Scientist: The target is a DUF5333 family protein.

Target sequence: MKLRFVFAVGLGVVSIGSPALAQSKYDVFVGQYMAAAHVVTNCDEFTVSSAQEAGTIAKTQEGLRRQKVLKSLFYGKTAWLNAQGDSTLSERGVDPKNTKKICRFGRAVVGTDDAIGRFLGKK

Starting minibinder: DVIEEILDLLSPYISPDKLKRVKKLLKKAKKDGDFPMAIAAIFYAGYRYMDEDSRKKLEELAEKYKKQ

Co-folded model of the target and the binder:
Amino acid sequence: MKLRFVFAVGLGVVSIGSPALAQSKYDVFVGQYMAAAHVVTNCDEFTVSSAQEAGTIAKTQEGLRRQKVLKSLFYGKTAWLNAQGDSTLSERGVDPKNTKKICRFGRAVVGTDDAIGRFLGKK
Amino acid sequence: DVIEEILDLLSPYISPDKLKRVKKLLKKAKKDGDFPMAIAAIFYAGYRYMDEDSRKKLEELAEKYKKQ
Repeated sequence: MKLRFVFAVGLGVVSIGSPALAQSKYDVFVGQYMAAAHVVTNCDEFTVSSAQEAGTIAKTQEGLRRQKVLKSLFYGKTAWLNAQGDSTLSERGVDPKNTKKICRFGRAVVGTDDAIGRFLGKK
Repeated sequence: DVIEEILDLLSPYISPDKLKRVKKLLKKAKKDGDFPMAIAAIFYAGYRYMDEDSRKKLEELAEKYKKQ
């Protein structure tokens, strides 16, 4: 077995690959923000933090480098950014194609300290 | 106008209400210089419903939008 991995780092995946296949904390954070953006796109009742504010949240709440988060959000490839958001919603059991479930998810997490919900506000 | 090109490309694939929301987001992000949310909006709104050629065009327009 090649393994490196064994699976110790899984975000529910467990492992089929090496630990180097696990997402970085930066990629996870970016996906959480992009998932919130997906919620706002589908649900007119919410607002979403600006990317600048997301960078502040990354620093203050996760200890991440603000500039590295902003570099990803402003200069990352668009298709990759959106794939991170889709993956993040799917990991939470929210079908990214189902507007009703997306809106229900948004209502459940807005105004909380949830990893996605922290970026959402009510209009 | 890149915003108009994006909206024209999306219009066959999404509802008029969603198109209106995307338009507002693109205009606000251009004004504020904070475009990552608007880029998310154009992709989450219609990208997955598009044929391959339209997807490539949307990606091109999104990159052009970032440079304005």

No binder here has been made or tested, and all structures and binding effects are predictions.

Is binding preserved, improved or reduced after mutating the binder's aspartate 8 to serine, proline 36 to arginine and isoleucine 39 to leucine?

Colleague: Reduced, in the prediction, so the starting design remains the current lead. Binder Pro36 sits against target Ala51, Leu73 and Phe74, Ile39 meets target Thr78, and Asp8 has no steady partner. The variant cannot be placed reliably. Arginine may suit that nonpolar patch poorly, but its effect isn't isolated.

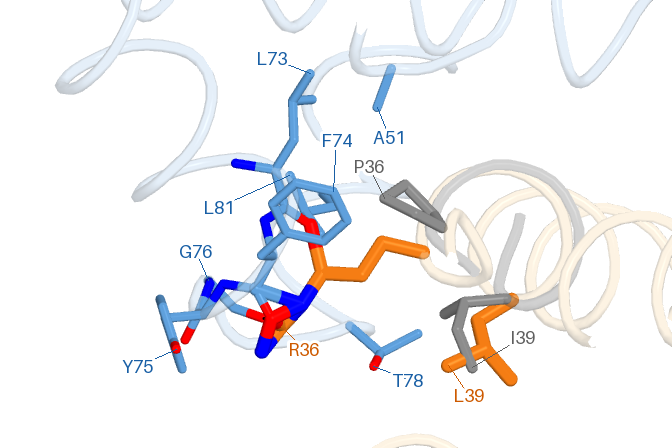
Proline 36 to arginine and isoleucine 39 to leucine near target Phe74 and Thr78, with old side chains gray, new ones orange and target residues blue. These views use one predicted model apiece and draw its polar contacts as dashes; some don't hold up in repeat predictions, and the text doesn't count them.

Scientist: Does lysine 24 to arginine weaken or strengthen the association?

Colleague: Neither, as modelled. Lys24, on the binder's second helix, makes no lasting contact. Arginine forms a salt bridge with target Asp44 but also approaches the positive target Lys123, which may cancel the benefit. The mutation isn't kept.

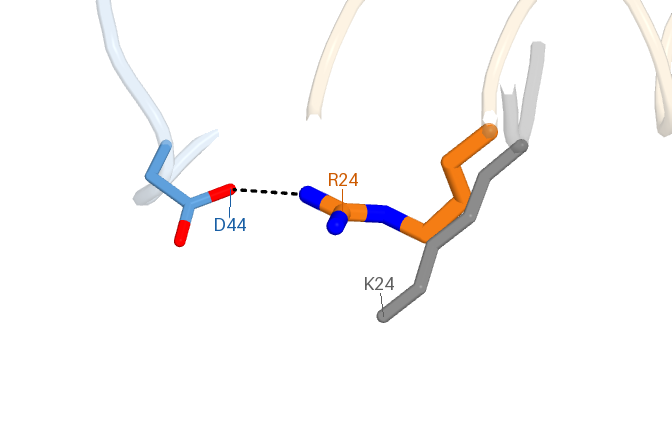
Lysine 24 to arginine beside target Asp44.

Scientist: Is the variant with methionine 37 to leucine, tyrosine 44 to methionine and lysine 66 to arginine a stronger or weaker binder than the current lead?

Colleague: Stronger, by prediction, and it becomes the current lead. On the binder's third helix, Leu37 keeps target Val48 but loses Ala37, while Met44 retains only target His38 from tyrosine's broad footprint. On the fourth helix, Lys66 only grazes the target, whereas Arg66 hydrogen-bonds to the backbone of target Phe74 and Gly76. This variant alone can't tell us which mutation helps.

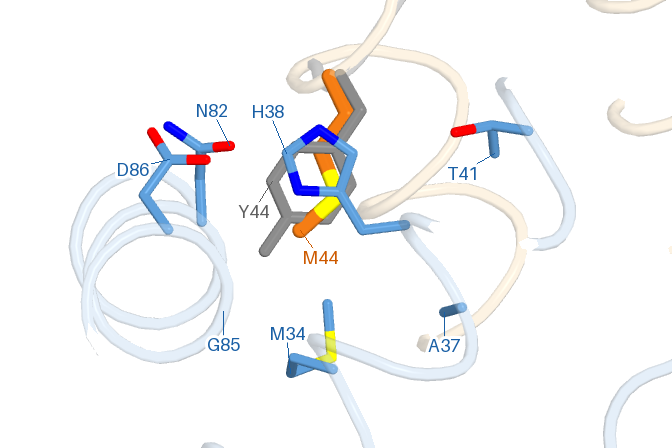
Tyrosine 44 to methionine among target Met34, His38, Asn82 and Asp86.

Scientist: Characterise the effect of alanine 41 to leucine.

Colleague: Very favourable: predicted binding improves greatly, and leucine is carried forward. Alanine at this third-helix position just brushes target Thr41, and leucine only skims target Ala37, Val40 and Thr41. However, binder Lys18 and Val22 now rest on target Thr41, and binder Leu25 shifts from there to Val40. The larger side chain may help seat the second helix.

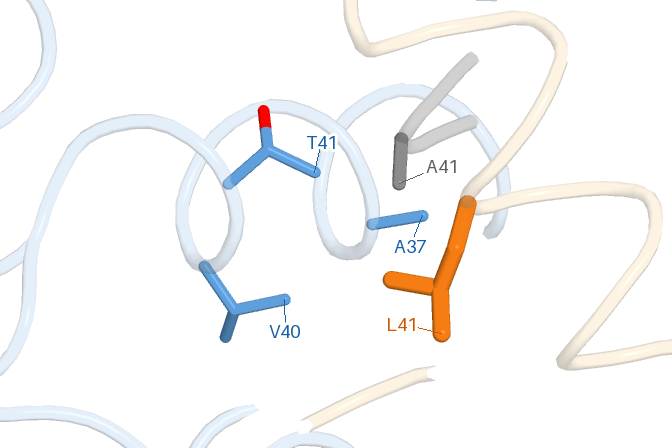
Alanine 41 to leucine near target Ala37, Val40 and Thr41.

Scientist: Does binding get worse or better with methionine 44 to tyrosine?

Colleague: Far worse, the prediction says, so methionine stays. In the current lead, binder Met44 nestles among target Met34, His38, Asn82 and Gly85. With tyrosine, no dependable binding arrangement emerges. A flexible chain probably fits between these target helices better than a rigid ring.

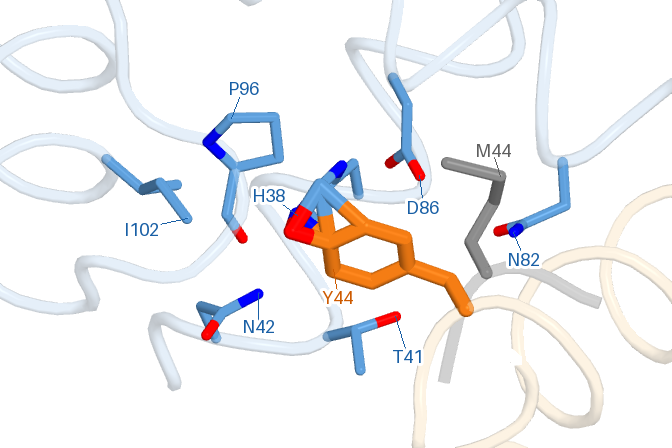
Methionine 44 to tyrosine with target His38, Thr41, Asn82 and Asp86.

Scientist: Is binding preserved, improved or reduced following arginine 66 to methionine?

Colleague: Preserved, as computed, and the current lead stands. Methionine gives up the hydrogen bonds to the target backbone and the contact with target Tyr75, but still lies against Phe74. Those bonds may add little, since water can satisfy the same groups.

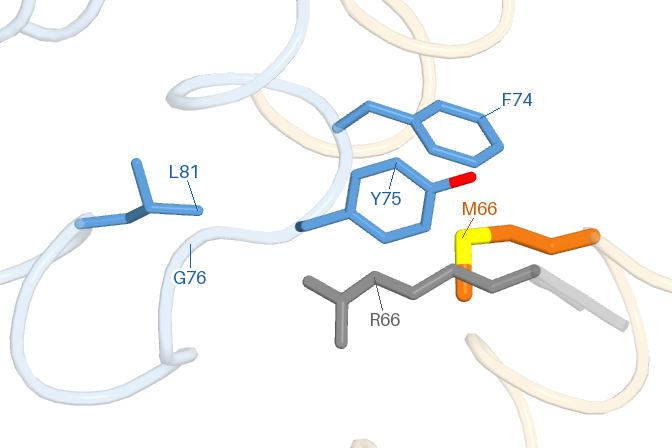
Arginine 66 to methionine beside target Phe74, Tyr75 and Gly76.

Scientist: Does phenylalanine 43 to leucine weaken or strengthen the association?

Colleague: It is predicted to strengthen it, and this variant becomes the current lead. From the binder's third helix, both side chains touch target Thr78 and Leu81, but leucine also reaches Met34. Nearby, binder Met44 trades target Asn82 for Ala37, and binder Ala45 gains target Thr41. The smaller, branched side chain may let the helix settle more snugly.

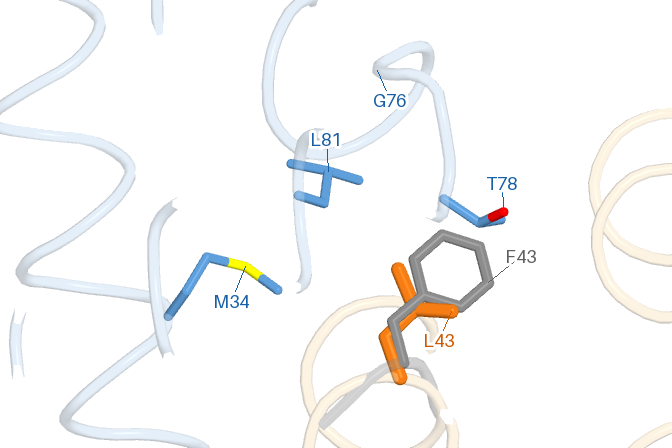
Phenylalanine 43 to leucine among target Met34, Thr78 and Leu81.

Scientist: Is the arginine 66 to leucine variant a stronger or weaker binder than the current lead?

Colleague: Neither, with predicted binding about on par, so arginine remains. Like methionine, leucine keeps target Phe74 while losing Tyr75 and the backbone hydrogen bonds. Again, the charged tip appears dispensable.

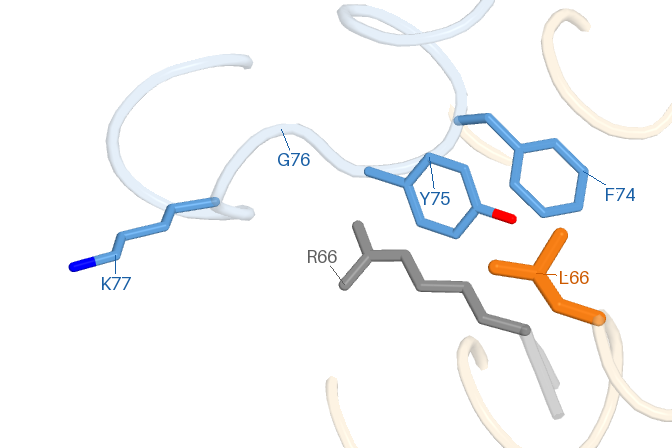
Arginine 66 to leucine beside target Phe74, Tyr75 and Gly76.

Scientist: With Leu43 now in the binder, characterise the effect of methionine 44 to tyrosine.

Colleague: Very unfavourable: computed binding suffers badly, and methionine is retained. This time tyrosine finds a place, hydrogen-bonding to the backbone of target Asn82, Gly85 and Asp86. But it lacks methionine's contact with target Ala37 and its backbone hydrogen bond to target His38, and binder Ala45 comes off target Thr41. The ring may wedge the helix away, costing more than the new bonds repay.

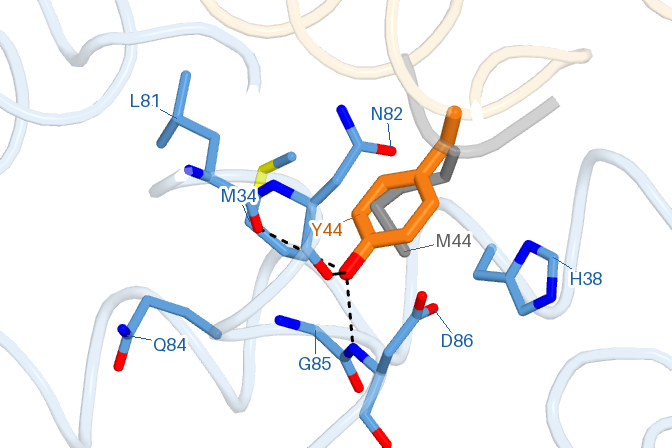
Methionine 44 to tyrosine among target Met34, His38, Asn82 and Gly85.

Scientist: Does binding get worse or better with phenylalanine 35 to lysine, proline 36 to isoleucine and isoleucine 42 to alanine?

Colleague: Better, according to the prediction, and all three join the current lead. Binder Ile36 covers target Ala51, Leu73 and Phe74 as proline does, and extends to Leu70. Binder Lys35 keeps the contact with target Phe74, and neither residue at binder position 42 steadily engages the target. Fuller coverage of the nonpolar patch is a plausible cause, though no variant separates these mutations.

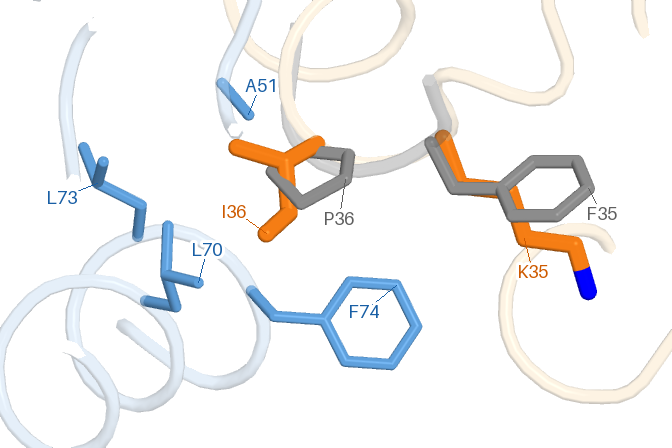
Proline 36 to isoleucine and phenylalanine 35 to lysine near target Ala51, Leu70, Leu73 and Phe74.

Scientist: Is binding preserved, improved or reduced following isoleucine 39 to alanine, alanine 45 to glutamine and arginine 48 to tyrosine?

Colleague: Greatly reduced, as modelled, and the variant is dropped. In the current lead, Ile39 leans on target Phe74 and Ala45 on target Thr41, while Arg48 hydrogen-bonds to target His38 and forms a salt bridge with Asp86. The variant's position on the target is uncertain, so lost packing, crowding by glutamine and the missing charge are only possible explanations.

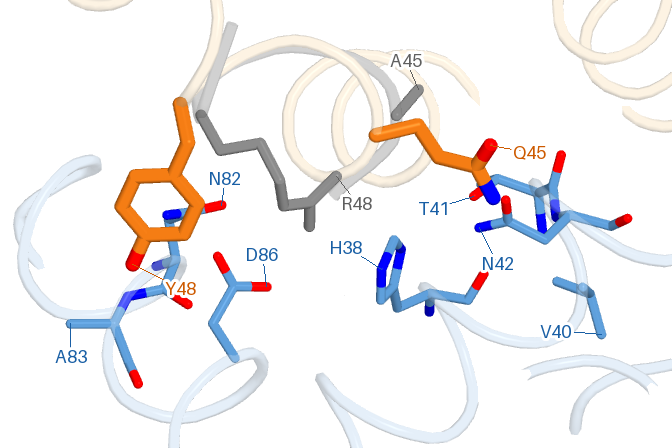
Arginine 48 to tyrosine and alanine 45 to glutamine, overlaid on the earlier design's pose, near target His38, Thr41 and Asp86.

Scientist: Does glutamate 59 to asparagine weaken or strengthen the association?

Colleague: It is expected to do neither, and glutamate stays. Glu59, on the binder's fourth helix, hydrogen-bonds to both the side chain and backbone of target Thr78. Asparagine keeps the side-chain bond and the packing, suggesting that a neutral polar group is enough.

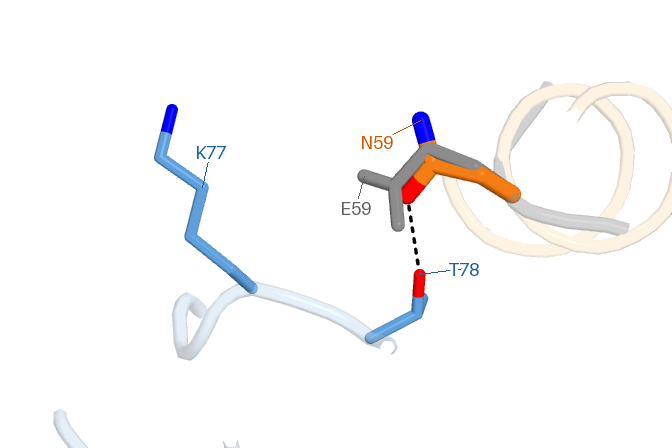
Glutamate 59 to asparagine beside target Lys77 and Thr78.

Scientist: Do arginine 21 to serine, leucine 37 to lysine and leucine 43 to methionine make a stronger or weaker binder?

Colleague: A far weaker one, by prediction, so none is kept. Serine loses binder Arg21's hold on target Thr41, Asn42 and Asp44, and binder Lys18, Val22 and Leu25 also leave Thr41. Binder Lys37 still touches target Val48 and adds a bond to its backbone, but puts a charge beside a nonpolar side chain. Binder Met43 keeps target Thr78 while losing Met34 and Leu81. Any of these could contribute.

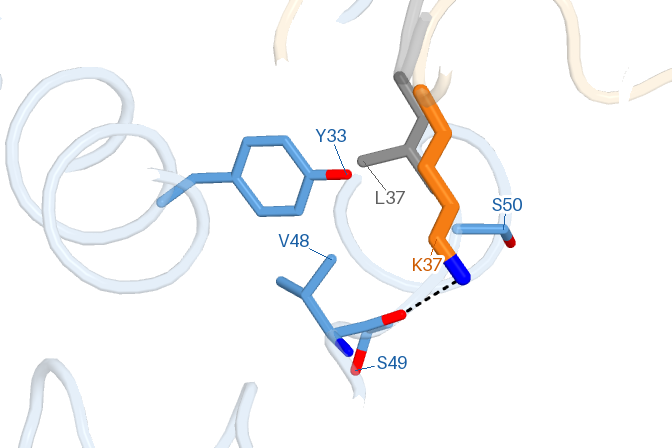
Leucine 37 to lysine near target Tyr33, Val48, Ser49 and Ser50.

Scientist: Characterise the effect of arginine 21 to lysine alone.

Colleague: Neutral: predicted binding is essentially unaltered, and the current lead stands. Arginine hydrogen-bonds to the backbone of target Thr41, whereas lysine bonds to that of Asn42 and still touches Asp44. Either long, positive side chain seems to suit this spot beside an acidic residue.

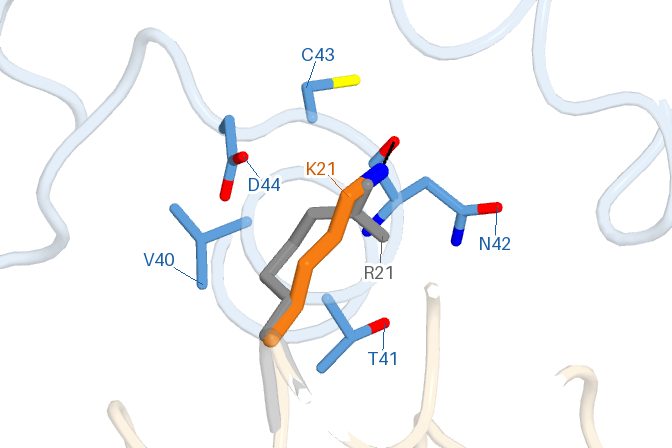
Arginine 21 to lysine near target Thr41, Asn42 and Asp44.

Scientist: Does binding get worse or better with leucine 25 to asparagine, isoleucine 36 to leucine and arginine 48 to threonine?

Colleague: Worse, as computed, so the variant is set aside. Binder Asn25 loses leucine's packing against target Val40 and Thr41. Binder Leu36 meets the same residues as isoleucine, although its neighbours Lys35 and Ile39 slip off target Phe74. Binder Thr48 exchanges the salt bridge and the target His38 contact for hydrogen bonds to target Asn82 and Asp86. Lost nonpolar contact may be responsible, but no single mutation can be blamed.

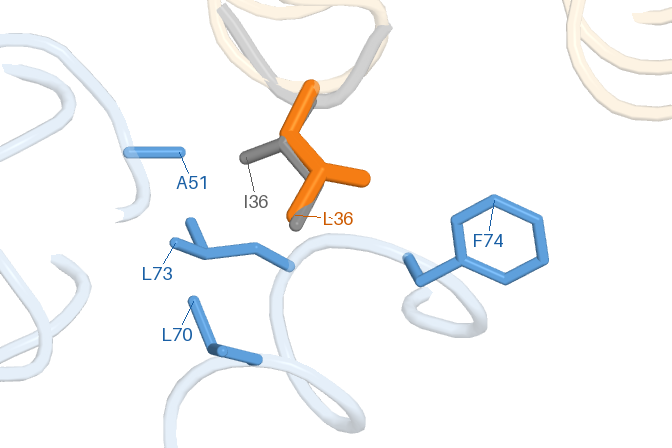
Isoleucine 36 to leucine among target Ala51, Leu70, Leu73 and Phe74.

Scientist: Is binding preserved, improved or reduced following aspartate 1 to serine, arginine 48 to serine and glutamate 59 to aspartate?

Colleague: Preserved, in the prediction, and the mutations aren't adopted. Binder position 1 has no steady contact either way, and Asp59 still hydrogen-bonds to target Thr78. Ser48, in a binder loop, only grazes the target and loses the salt bridge to Asp86. That suggests the bridge isn't essential, although a new backbone bond from binder Leu43 to target Asn82 may compensate.

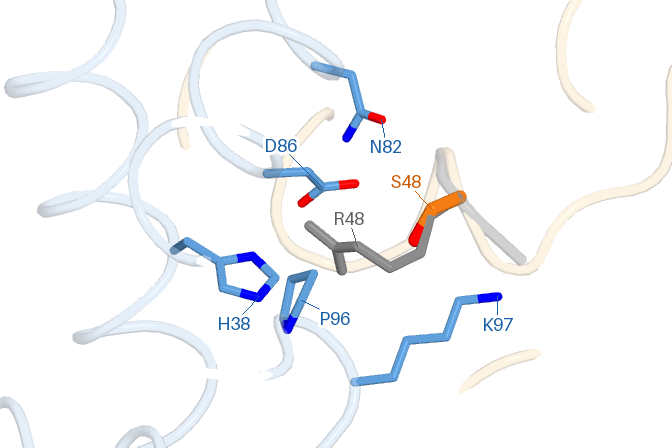
Arginine 48 to serine near target His38, Asn82, Asp86 and Lys97.

Scientist: Which design is best overall?

Colleague: The current lead, which is predicted to bind far better than the starting design. Its new residues are Lys35, Ile36, Leu37, Leu41, Ala42, Leu43, Met44 and Arg66.

Final sequence: DVIEEILDLLSPYISPDKLKRVKKLLKKAKKDGDKILAIALALMAGYRYMDEDSRKKLEELAEKYRKQ

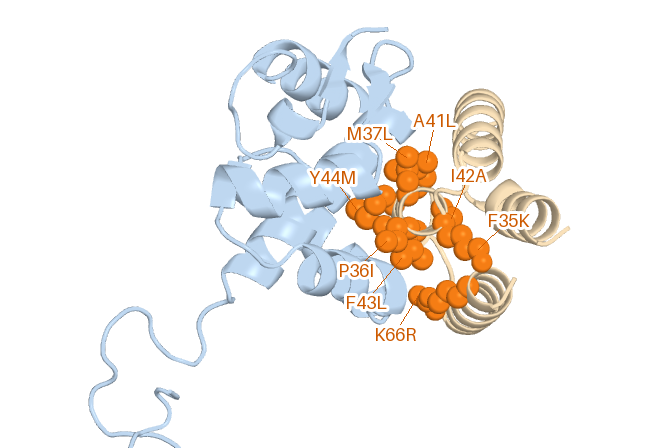
The final complex, with the target pale blue, the binder pale orange and side chains that differ from the start as orange spheres.

Scientist: What does this target want from a binder?

Colleague: The predictions favour a third helix lined with nonpolar, non-aromatic side chains. Single mutations give the clearest support to binder Leu41 near target Ala37, binder Leu43 against target Met34, Thr78 and Leu81, and binder Met44 between target Met34, His38 and Gly85. Binder Ile36 on the target's Leu70, Leu73 and Phe74 patch, and Leu37 on target Val48, fit that pattern, though both arrive with other mutations.

The binder's second helix adds contacts around target Thr41, with leucine at position 25 and either arginine or lysine at 21. Other binder positions look more forgiving: 59 accepts several hydrogen-bonding partners for target Thr78, and 66 accepts arginine, methionine or leucine against target Phe74.

The predictions argue most clearly against tyrosine at binder position 44, and prefer leucine to phenylalanine at 43. More tentatively, they discourage charges at 36 and 37 and short polar residues at 21 and 25. Overall, they favour a close nonpolar fit over additional hydrogen bonds or salt bridges.